# Side chain by side chain: a nanobody against an archaeal regulator

The target is an archaeal Lrp/AsnC family transcriptional regulator: MAFEDLTEFETRLFEWIRQSDFEEVPWKAARAAKAFKVSVEEVNEALAALTSKIPHNIYVHYEDGAIRISAER

The starting nanobody, numbered sequentially rather than by an antibody scheme: QWQLVESGGGLVQAGGSLRLSCTASGFTFSSAGMGWYRQTAGNEREWVAFIDTWDIAEYADSVEGRFTISRDNAKNTVYLQMNSLKPEDTAVYYCAAKEIDYRTDGSSKYWGQGTPVTVSS

In silico complex, binder last:
Amino acid sequence: MAFEDLTEFETRLFEWIRQSDFEEVPWKAARAAKAFKVSVEEVNEALAALTSKIPHNIYVHYEDGAIRISAER
Amino acid sequence: QWQLVESGGGLVQAGGSLRLSCTASGFTFSSAGMGWYRQTAGNEREWVAFIDTWDIAEYADSVEGRFTISRDNAKNTVYLQMNSLKPEDTAVYYCAAKEIDYRTDGSSKYWGQGTPVTVSS
Repeated sequence: MAFEDLTEFETRLFEWIRQSDFEEVPWKAARAAKAFKVSVEEVNEALAALTSKIPHNIYVHYEDGAIRISAER
Repeated sequence: QWQLVESGGGLVQAGGSLRLSCTASGFTFSSAGMGWYRQTAGNEREWVAFIDTWDIAEYADSVEGRFTISRDNAKNTVYLQMNSLKPEDTAVYYCAAKEIDYRTDGSSKYWGQGTPVTVSS
């Protein structure tokens, strides 16, 4: 799986995450859903797809009871 | 060589408005995600708002509906319009940038020196 396998929304979500501070700001799918005007389910599916399609470019972990995300290329 | 310079802070009565500006130089502003943070004495810095290079914005729950972040790439400036201010919004406000170097895919994070905002009751 590679970057060319990303959908338009998955690509935009990756870039949004890469430009943000979600290592320090806890991830909240509802904020992304509001920002992109999509459902929370669509955000969660896209994040799962990123971790499957480009697993070396996105890292998701728990810290202090919250999801933290970093993205790099 | 890079700079982020905040301005527009000051003293304002509760219910009032202020507009903060942050002007960037020394890096590629159009390749940077921009954010606003704030800090009160004795506390950790708190995230307030973020805007990416495609103008997609998000806000902390405590300011949603009252604050608006925007950017003007022609002026290398990010703004925070703060409406319906409350005394608990009193803080030093900091601008932050995360520049992506699309040639190397490296990133750098930059911080301004802060602009104080006081909201009196």

Every structure and every verdict on binding here comes from computation, not from experiment.

## 1. Asp52Phe

Asp52, in the nanobody's CDR2 loop, forms a salt bridge with target Arg12 and rests against Trp16 and Gln19. With phenylalanine in its place, the modelled interaction gets much weaker.

The variant cannot be placed on the target with confidence, so its contacts are unknown. A large ring may simply not fit where the short acid sits. The starting design remains the reference.

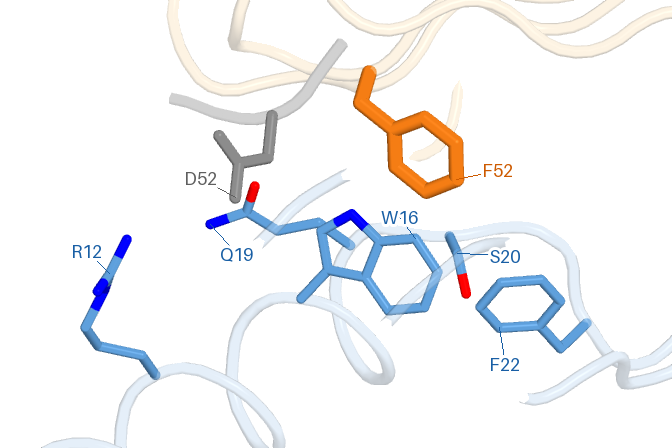
Asp52Phe, with the old side chain in gray, the new one in orange, and target residues including Arg12, Trp16 and Gln19 in blue. Dashes in these pictures mark polar contacts in a single prediction; only those that persist from model to model count as bonds in the text.

## 2. Gly33His

Gly33 in CDR1 only grazes target Gln19. Substituting histidine gives a far poorer predicted binder.

Again, no reliable binding geometry emerges. Glycine has no side chain, and that absence plausibly lets the loop approach the target more closely than histidine allows.

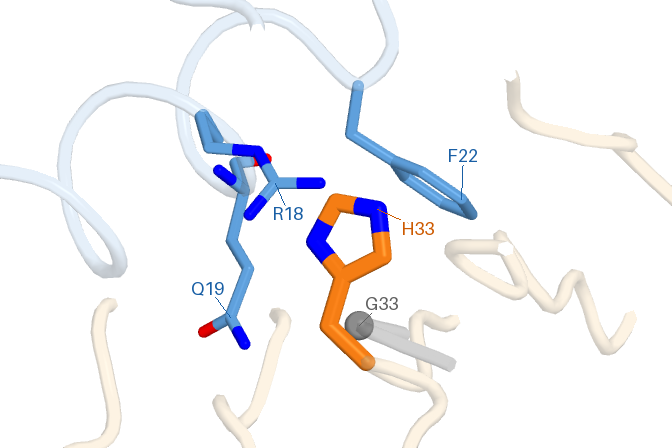
Gly33His beside target Arg18, Gln19 and Phe22.

## 3. Glu58Val

Glu58 in CDR2 lies against target Trp16, Phe22 and Arg31. The valine variant is superior by the score and becomes the reference.

Val58 keeps the Trp16 and Arg31 contacts and gives up Phe22, while binder Asp61 gains a salt bridge to Arg31. A compact nonpolar group may suit the tryptophan surface and leave the arginine free to pair with another acid.

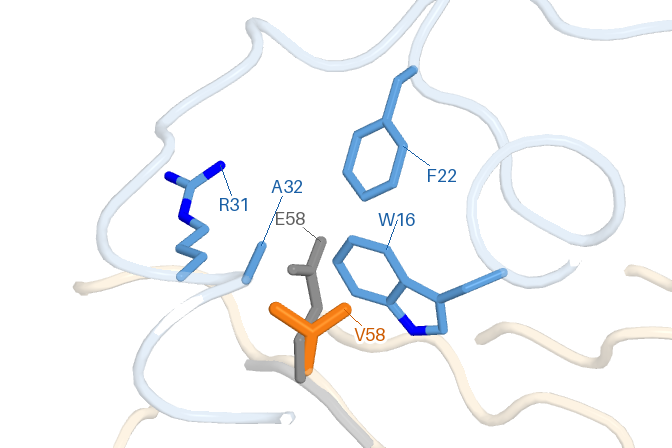
Glu58Val among target Trp16, Phe22 and Arg31.

## 4. Asp52Tyr

Tyrosine now replaces Asp52, the CDR2 acid that sits by target Arg12, Trp16 and Gln19. Against the new reference, this is a much poorer predicted binder.

As with phenylalanine, the complex is too uncertain to read. Adding a hydroxyl does not rescue the ring, which suggests that the trouble is bulk, the missing charge, or both.

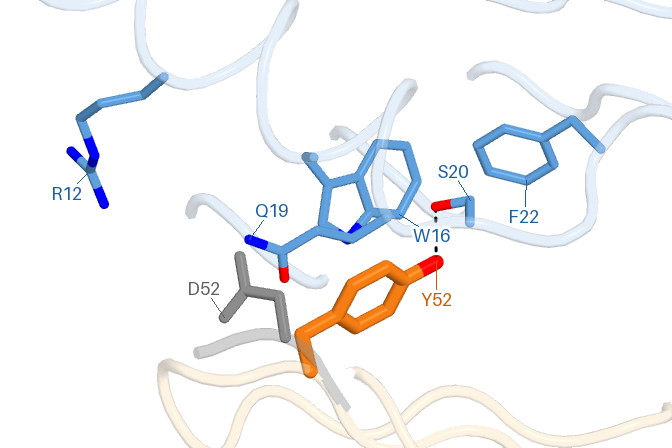
Asp52Tyr near target Arg12, Trp16 and Gln19.

## 5. Val58Trp

Val58, which contacts target Trp16 and Arg31, becomes tryptophan. The modelled interaction gets far weaker.

Trp58 keeps both partners and also reaches target Phe22 and Val25. Elsewhere, though, binder Asp52 loses its Arg12 salt bridge and its Gln19 contact, and binder Glu64 no longer nestles against Lys34. The large ring probably makes room for itself by shifting the nanobody.

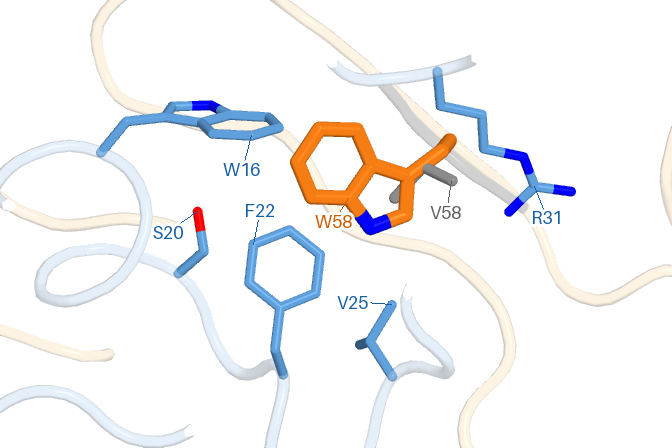
Val58Trp with target Trp16, Phe22, Val25 and Arg31, the old binder overlaid on the new pose.

## 6. Ser31Asn

Ser31 in CDR1 has no consistent contact with the target. Asparagine here makes a better predicted binder, and the substitution joins Glu58Val in the reference.

Asn31 has no lasting partner in this model either. Binder Lys98 gains contact with target Gln19 as Asp52 loses it, but these small shifts do not clearly explain the gain.

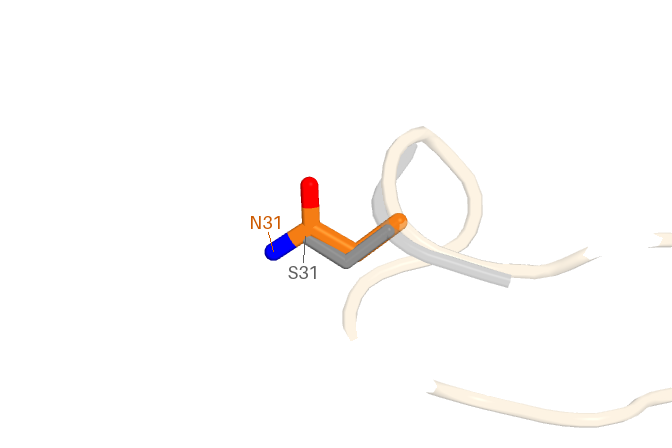
Ser31Asn, with no target residue close enough to draw.

## 7. Lys98Ala

Lys98 in CDR3 hydrogen-bonds to the backbone of target Arg18 and Ser20 and lies along Gln19. Trimmed to alanine, it yields a variant that is inferior by the score.

Ala98 just brushes Gln19, and the hydrogen bonds are gone. Lysine's long, positive side chain probably suits the backbone carbonyls exposed where this target helix ends.

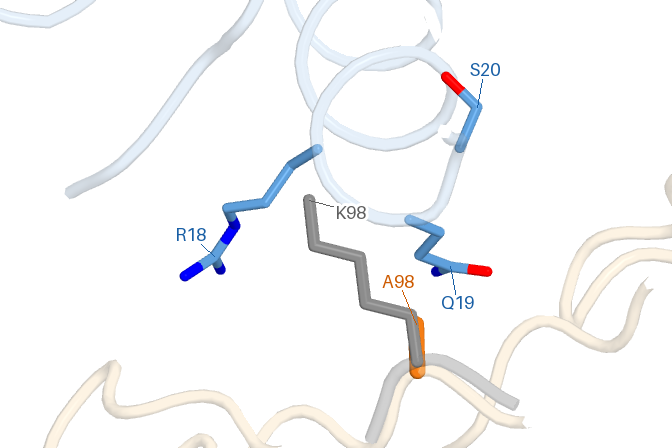
Lys98Ala facing target Arg18, Gln19 and Ser20.

## 8. Tyr102Thr

Tyr102 in CDR3 hydrogen-bonds to target Glu15 and Gln19 and also leans on Glu15. Threonine makes the modelled interaction much weaker.

Thr102 holds no stable contact, and a new backbone hydrogen bond between binder Asp105 and target Arg18 does not compensate. Both side chains carry a hydroxyl, but apparently only tyrosine has the reach to use it.

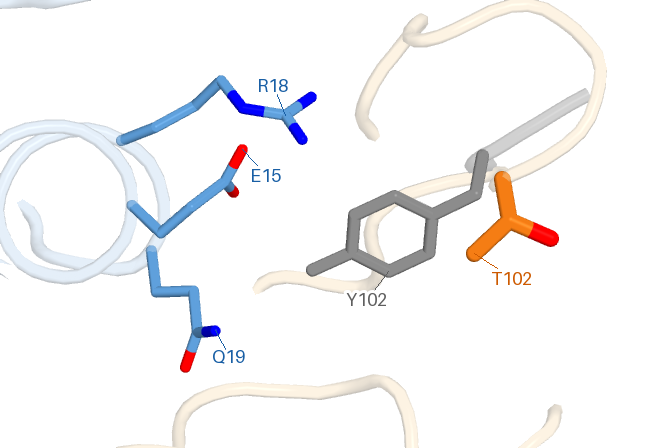
Tyr102Thr with target Glu15, Arg18 and Gln19.

## 9. Asp105Trp

Asp105 in CDR3 forms a salt bridge with target Arg18 and touches Arg73. By the score, the tryptophan variant is far inferior.

Trp105 lies against both arginines without the salt bridge. Binder Tyr102 loses its hydrogen bond to target Glu15, and binder Phe50 trades Gln19 for Asp21 and Val25. Lost charge or added bulk could be responsible, and this variant alone cannot separate them.

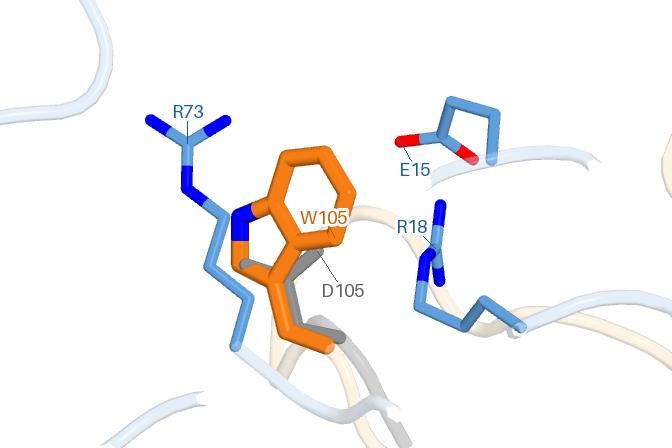
Asp105Trp alongside target Glu15, Arg18 and Arg73.

## 10. Arg103Ser

Arg103 sits in CDR3 without a regular partner on the target. Replacing it with serine leaves the modelled interaction about the same, so the reference keeps arginine.

Ser103 is just as uninvolved. Even next to an important residue, a side chain that does not engage the target may matter little.

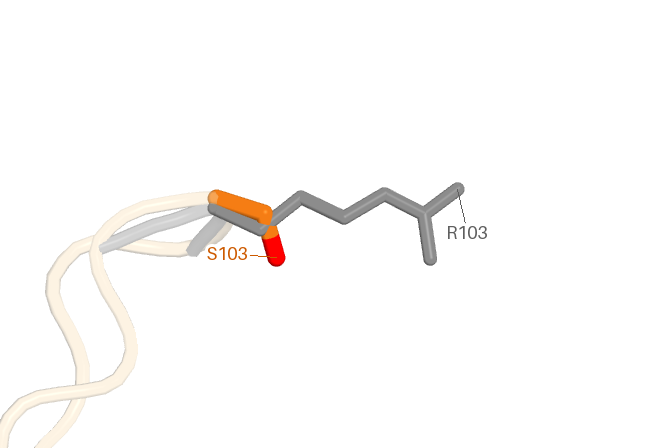
Arg103Ser, with no target residue within drawing distance.

## 11. Val58Asp

Aspartate replaces Val58, the CDR2 residue resting on target Trp16 and Arg31. The variant is roughly level by the score, and valine stays.

Asp58 keeps both contacts and forms a salt bridge with Arg31, while binder Asp61 loses its own. Binder Ile56 adds a backbone hydrogen bond to Trp16. The exchange of salt bridges may cancel out, and negative charge alone seems not to explain the original glutamate's disadvantage.

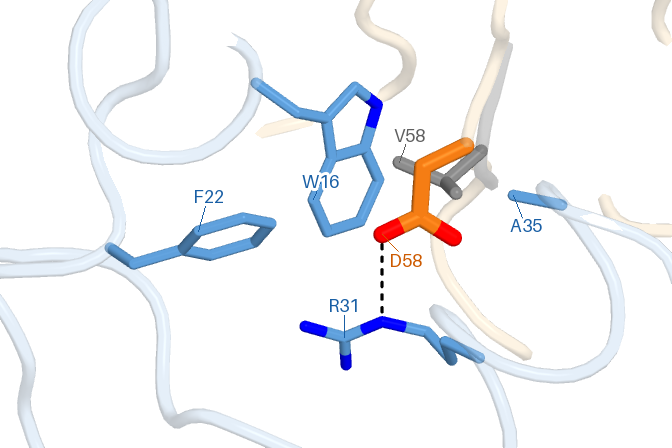
Val58Asp near target Trp16, Phe22 and Arg31.

## 12. Tyr59Trp

Tyr59 in CDR2 makes only glancing contact with target Arg31. Tryptophan gives a comparable predicted binder and is not carried forward.

Trp59 is equally marginal, although the backbone hydrogen bond between binder Ile56 and target Trp16 appears again. This position seems peripheral enough to accept either ring.

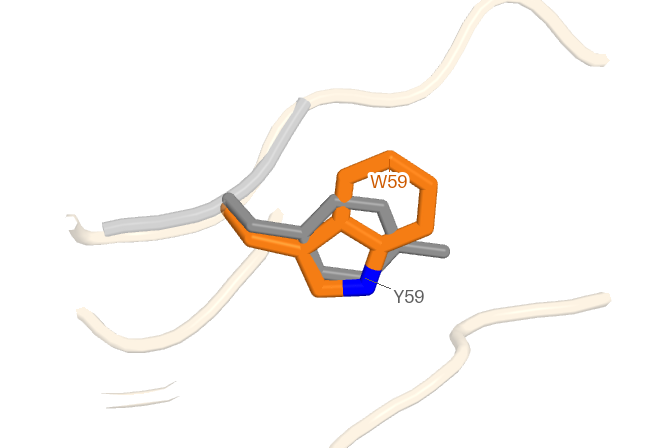
Tyr59Trp, with no target residue near enough to show.

## 13. Lys98Ser

Lys98, with its hydrogen bonds to the target backbone at Arg18 and Ser20, now becomes serine. The modelled interaction gets weaker.

Ser98 bonds to the backbone of target Gln19 instead. Together with the alanine result, this suggests that a short side chain, even a polar one, cannot replace lysine's reach and charge.

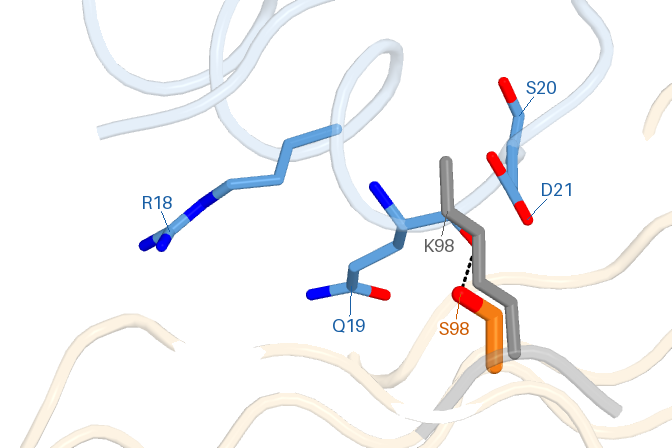
Lys98Ser opposite target Arg18, Gln19 and Ser20.

## 14. Thr53Ser

Thr53 in CDR2 presses against target Gln19 and hydrogen-bonds to it through both backbone and side chain. Serine, one methyl group smaller, is superior by the score and enters the reference.

Ser53 preserves the hydrogen bonds without the close packing, and binder Ile56 gains its backbone bond to target Trp16. That bond also appears in neutral variants, so relief of crowding around Gln19 may be the better explanation.

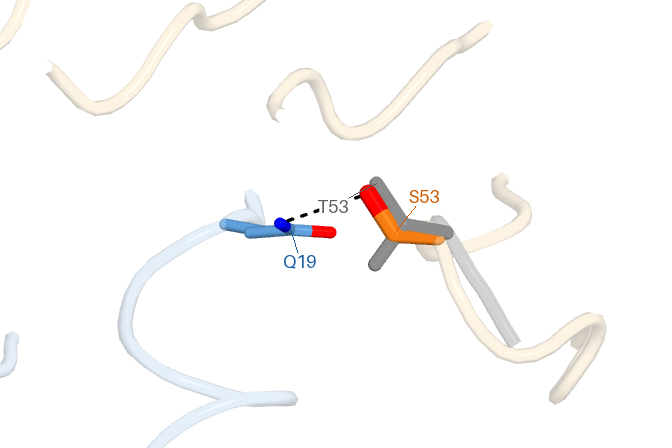
Thr53Ser next to target Gln19.

## 15. Phe50Asn

Phe50 in CDR2 covers target Trp16, Gln19 and Ser20 in the current reference. With asparagine there, the nanobody is a poorer predicted binder.

Asn50 only skims target Ser20 and Asp21. Binder Ile56 also loses its Trp16 hydrogen bond and its Ala35 contact. The aromatic ring probably fills space that a smaller polar group leaves open.

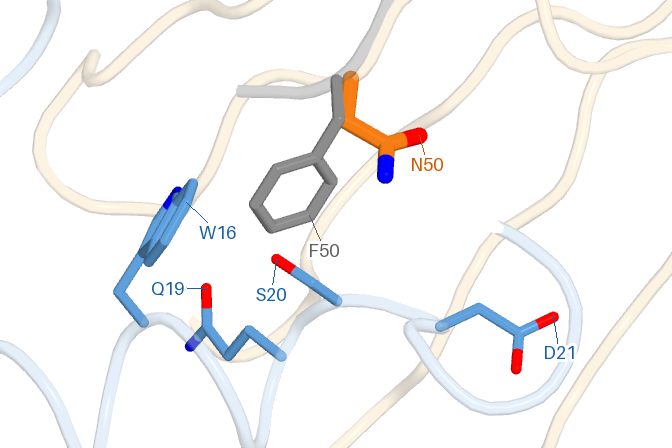
Phe50Asn with target Trp16, Gln19, Ser20 and Asp21.

## 16. Val58Met

Methionine takes the place of Val58 against target Trp16 and Arg31. Predicted binding is essentially unchanged, and the reference retains valine.

Met58 adds a contact with target Phe22, as glutamate and tryptophan do, so reaching that ring brings no evident reward. Methionine's flexibility may let it fit where rigid tryptophan disturbs the interface.

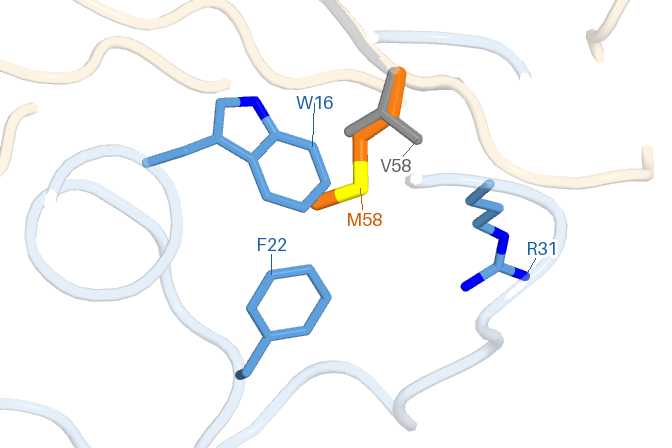
Val58Met beside target Trp16, Phe22 and Arg31.

## 17. Ser53Phe

Ser53 holds target Gln19 through backbone and side-chain hydrogen bonds. Changing it to phenylalanine makes the modelled interaction far weaker.

Phe53 rests on Gln19 and keeps the backbone bond, but has no hydroxyl to offer. Binder Phe50 loses its Trp16 contact, Ile56 its Trp16 hydrogen bond, and Asp61 its Arg31 salt bridge. This fits a tight polar site that prefers serine to anything bulkier.

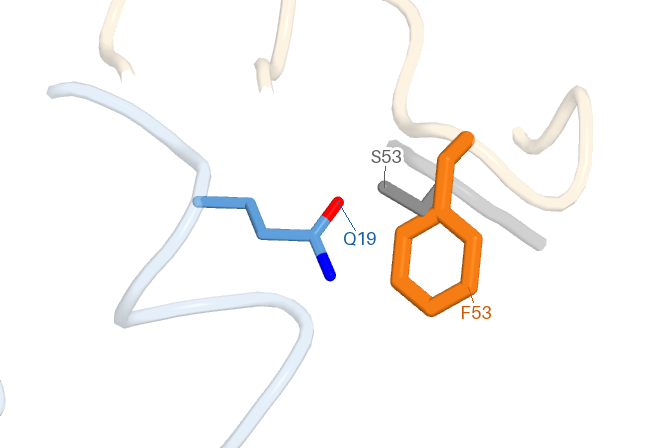
Ser53Phe against target Gln19.

## 18. Asp105Gly

Glycine removes the Asp105 side chain that pairs with target Arg18 and touches Arg73. The variant is about equal by the score, and the reference is unchanged.

Gly105 scarcely meets either arginine, while binder Asp52 and Ile100 gain contact with target Gln19, and Tyr102 with Arg18. The salt bridge appears dispensable, which points to bulk as the likelier problem with tryptophan here.

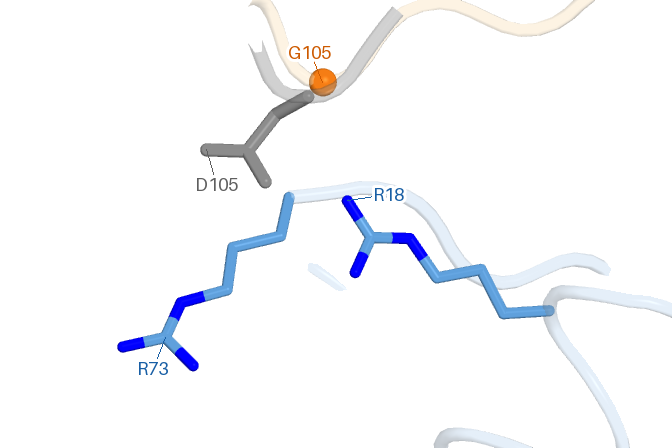
Asp105Gly near target Arg18 and Arg73.

## 19. Ala32Gln

Ala32 in CDR1 is in faint contact with target Gln19. Glutamine produces a much poorer predicted binder.

Gln32 gains no firmer hold. Binder Phe50 slips from target Trp16 and Gln19 toward Asp21 and Val25, and Lys98 stops lying along Gln19. The longer side chain may disturb how the loops sit around that target residue.

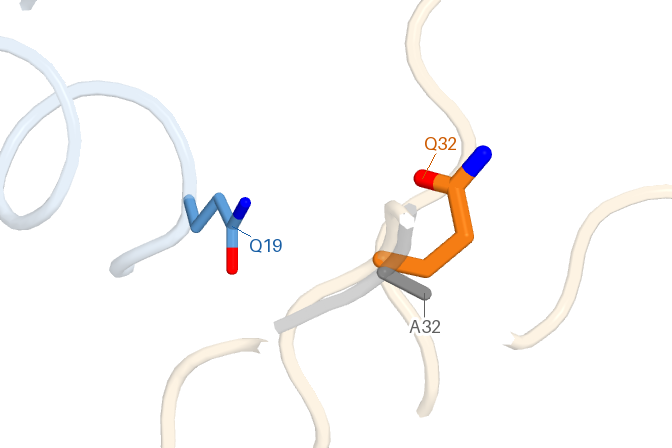
Ala32Gln with target Gln19.

## The resulting design

The best design carries Ser31Asn/Thr53Ser/Glu58Val: QWQLVESGGGLVQAGGSLRLSCTASGFTFSNAGMGWYRQTAGNEREWVAFIDSWDIAVYADSVEGRFTISRDNAKNTVYLQMNSLKPEDTAVYYCAAKEIDYRTDGSSKYWGQGTPVTVSS

It is a far better predicted binder than the start, with a confidently modelled interface. In this model, Asn31 makes a backbone hydrogen bond to target Gln19, and Asp52 touches target Trp16 without the Arg12 salt bridge.

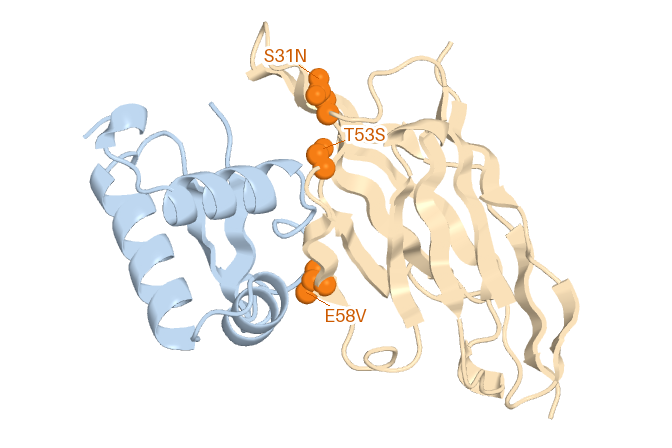
The final complex, with the target in pale blue, the binder in pale orange, and the Ser31Asn/Thr53Ser/Glu58Val side chains as orange spheres.

## What this target wants

The predictions favor a close polar fit around target Gln19. On the binder, that means a small hydroxyl side chain at 53, a tyrosine at 102 that reaches Glu15 and Gln19, and a lysine at 98 that reaches the backbone of Arg18 and Ser20. Asparagine is preferred to serine at 31, for unclear reasons.

Around target Trp16, the models favor the aromatic ring of binder Phe50 and a modest or flexible side chain at 58, where valine, aspartate and methionine perform alike. Binder Ile56 and Trp47 add packing, Tyr37 and Lys109 engage target Asp21, and Asp61 and Glu64 meet the target's basic Lys28, Arg31 and Lys34, though no variant tests these residues.

The main thing to avoid is added bulk. Glutamine at binder position 32, histidine at 33, aromatic rings at 52 or 53, and tryptophan at 58 or 105 all sharply weaken predicted binding. Shortening the side chains at 50, 98 or 102 is also disfavored, whereas 59 accepts another ring, and 103 and 105 tolerate smaller residues.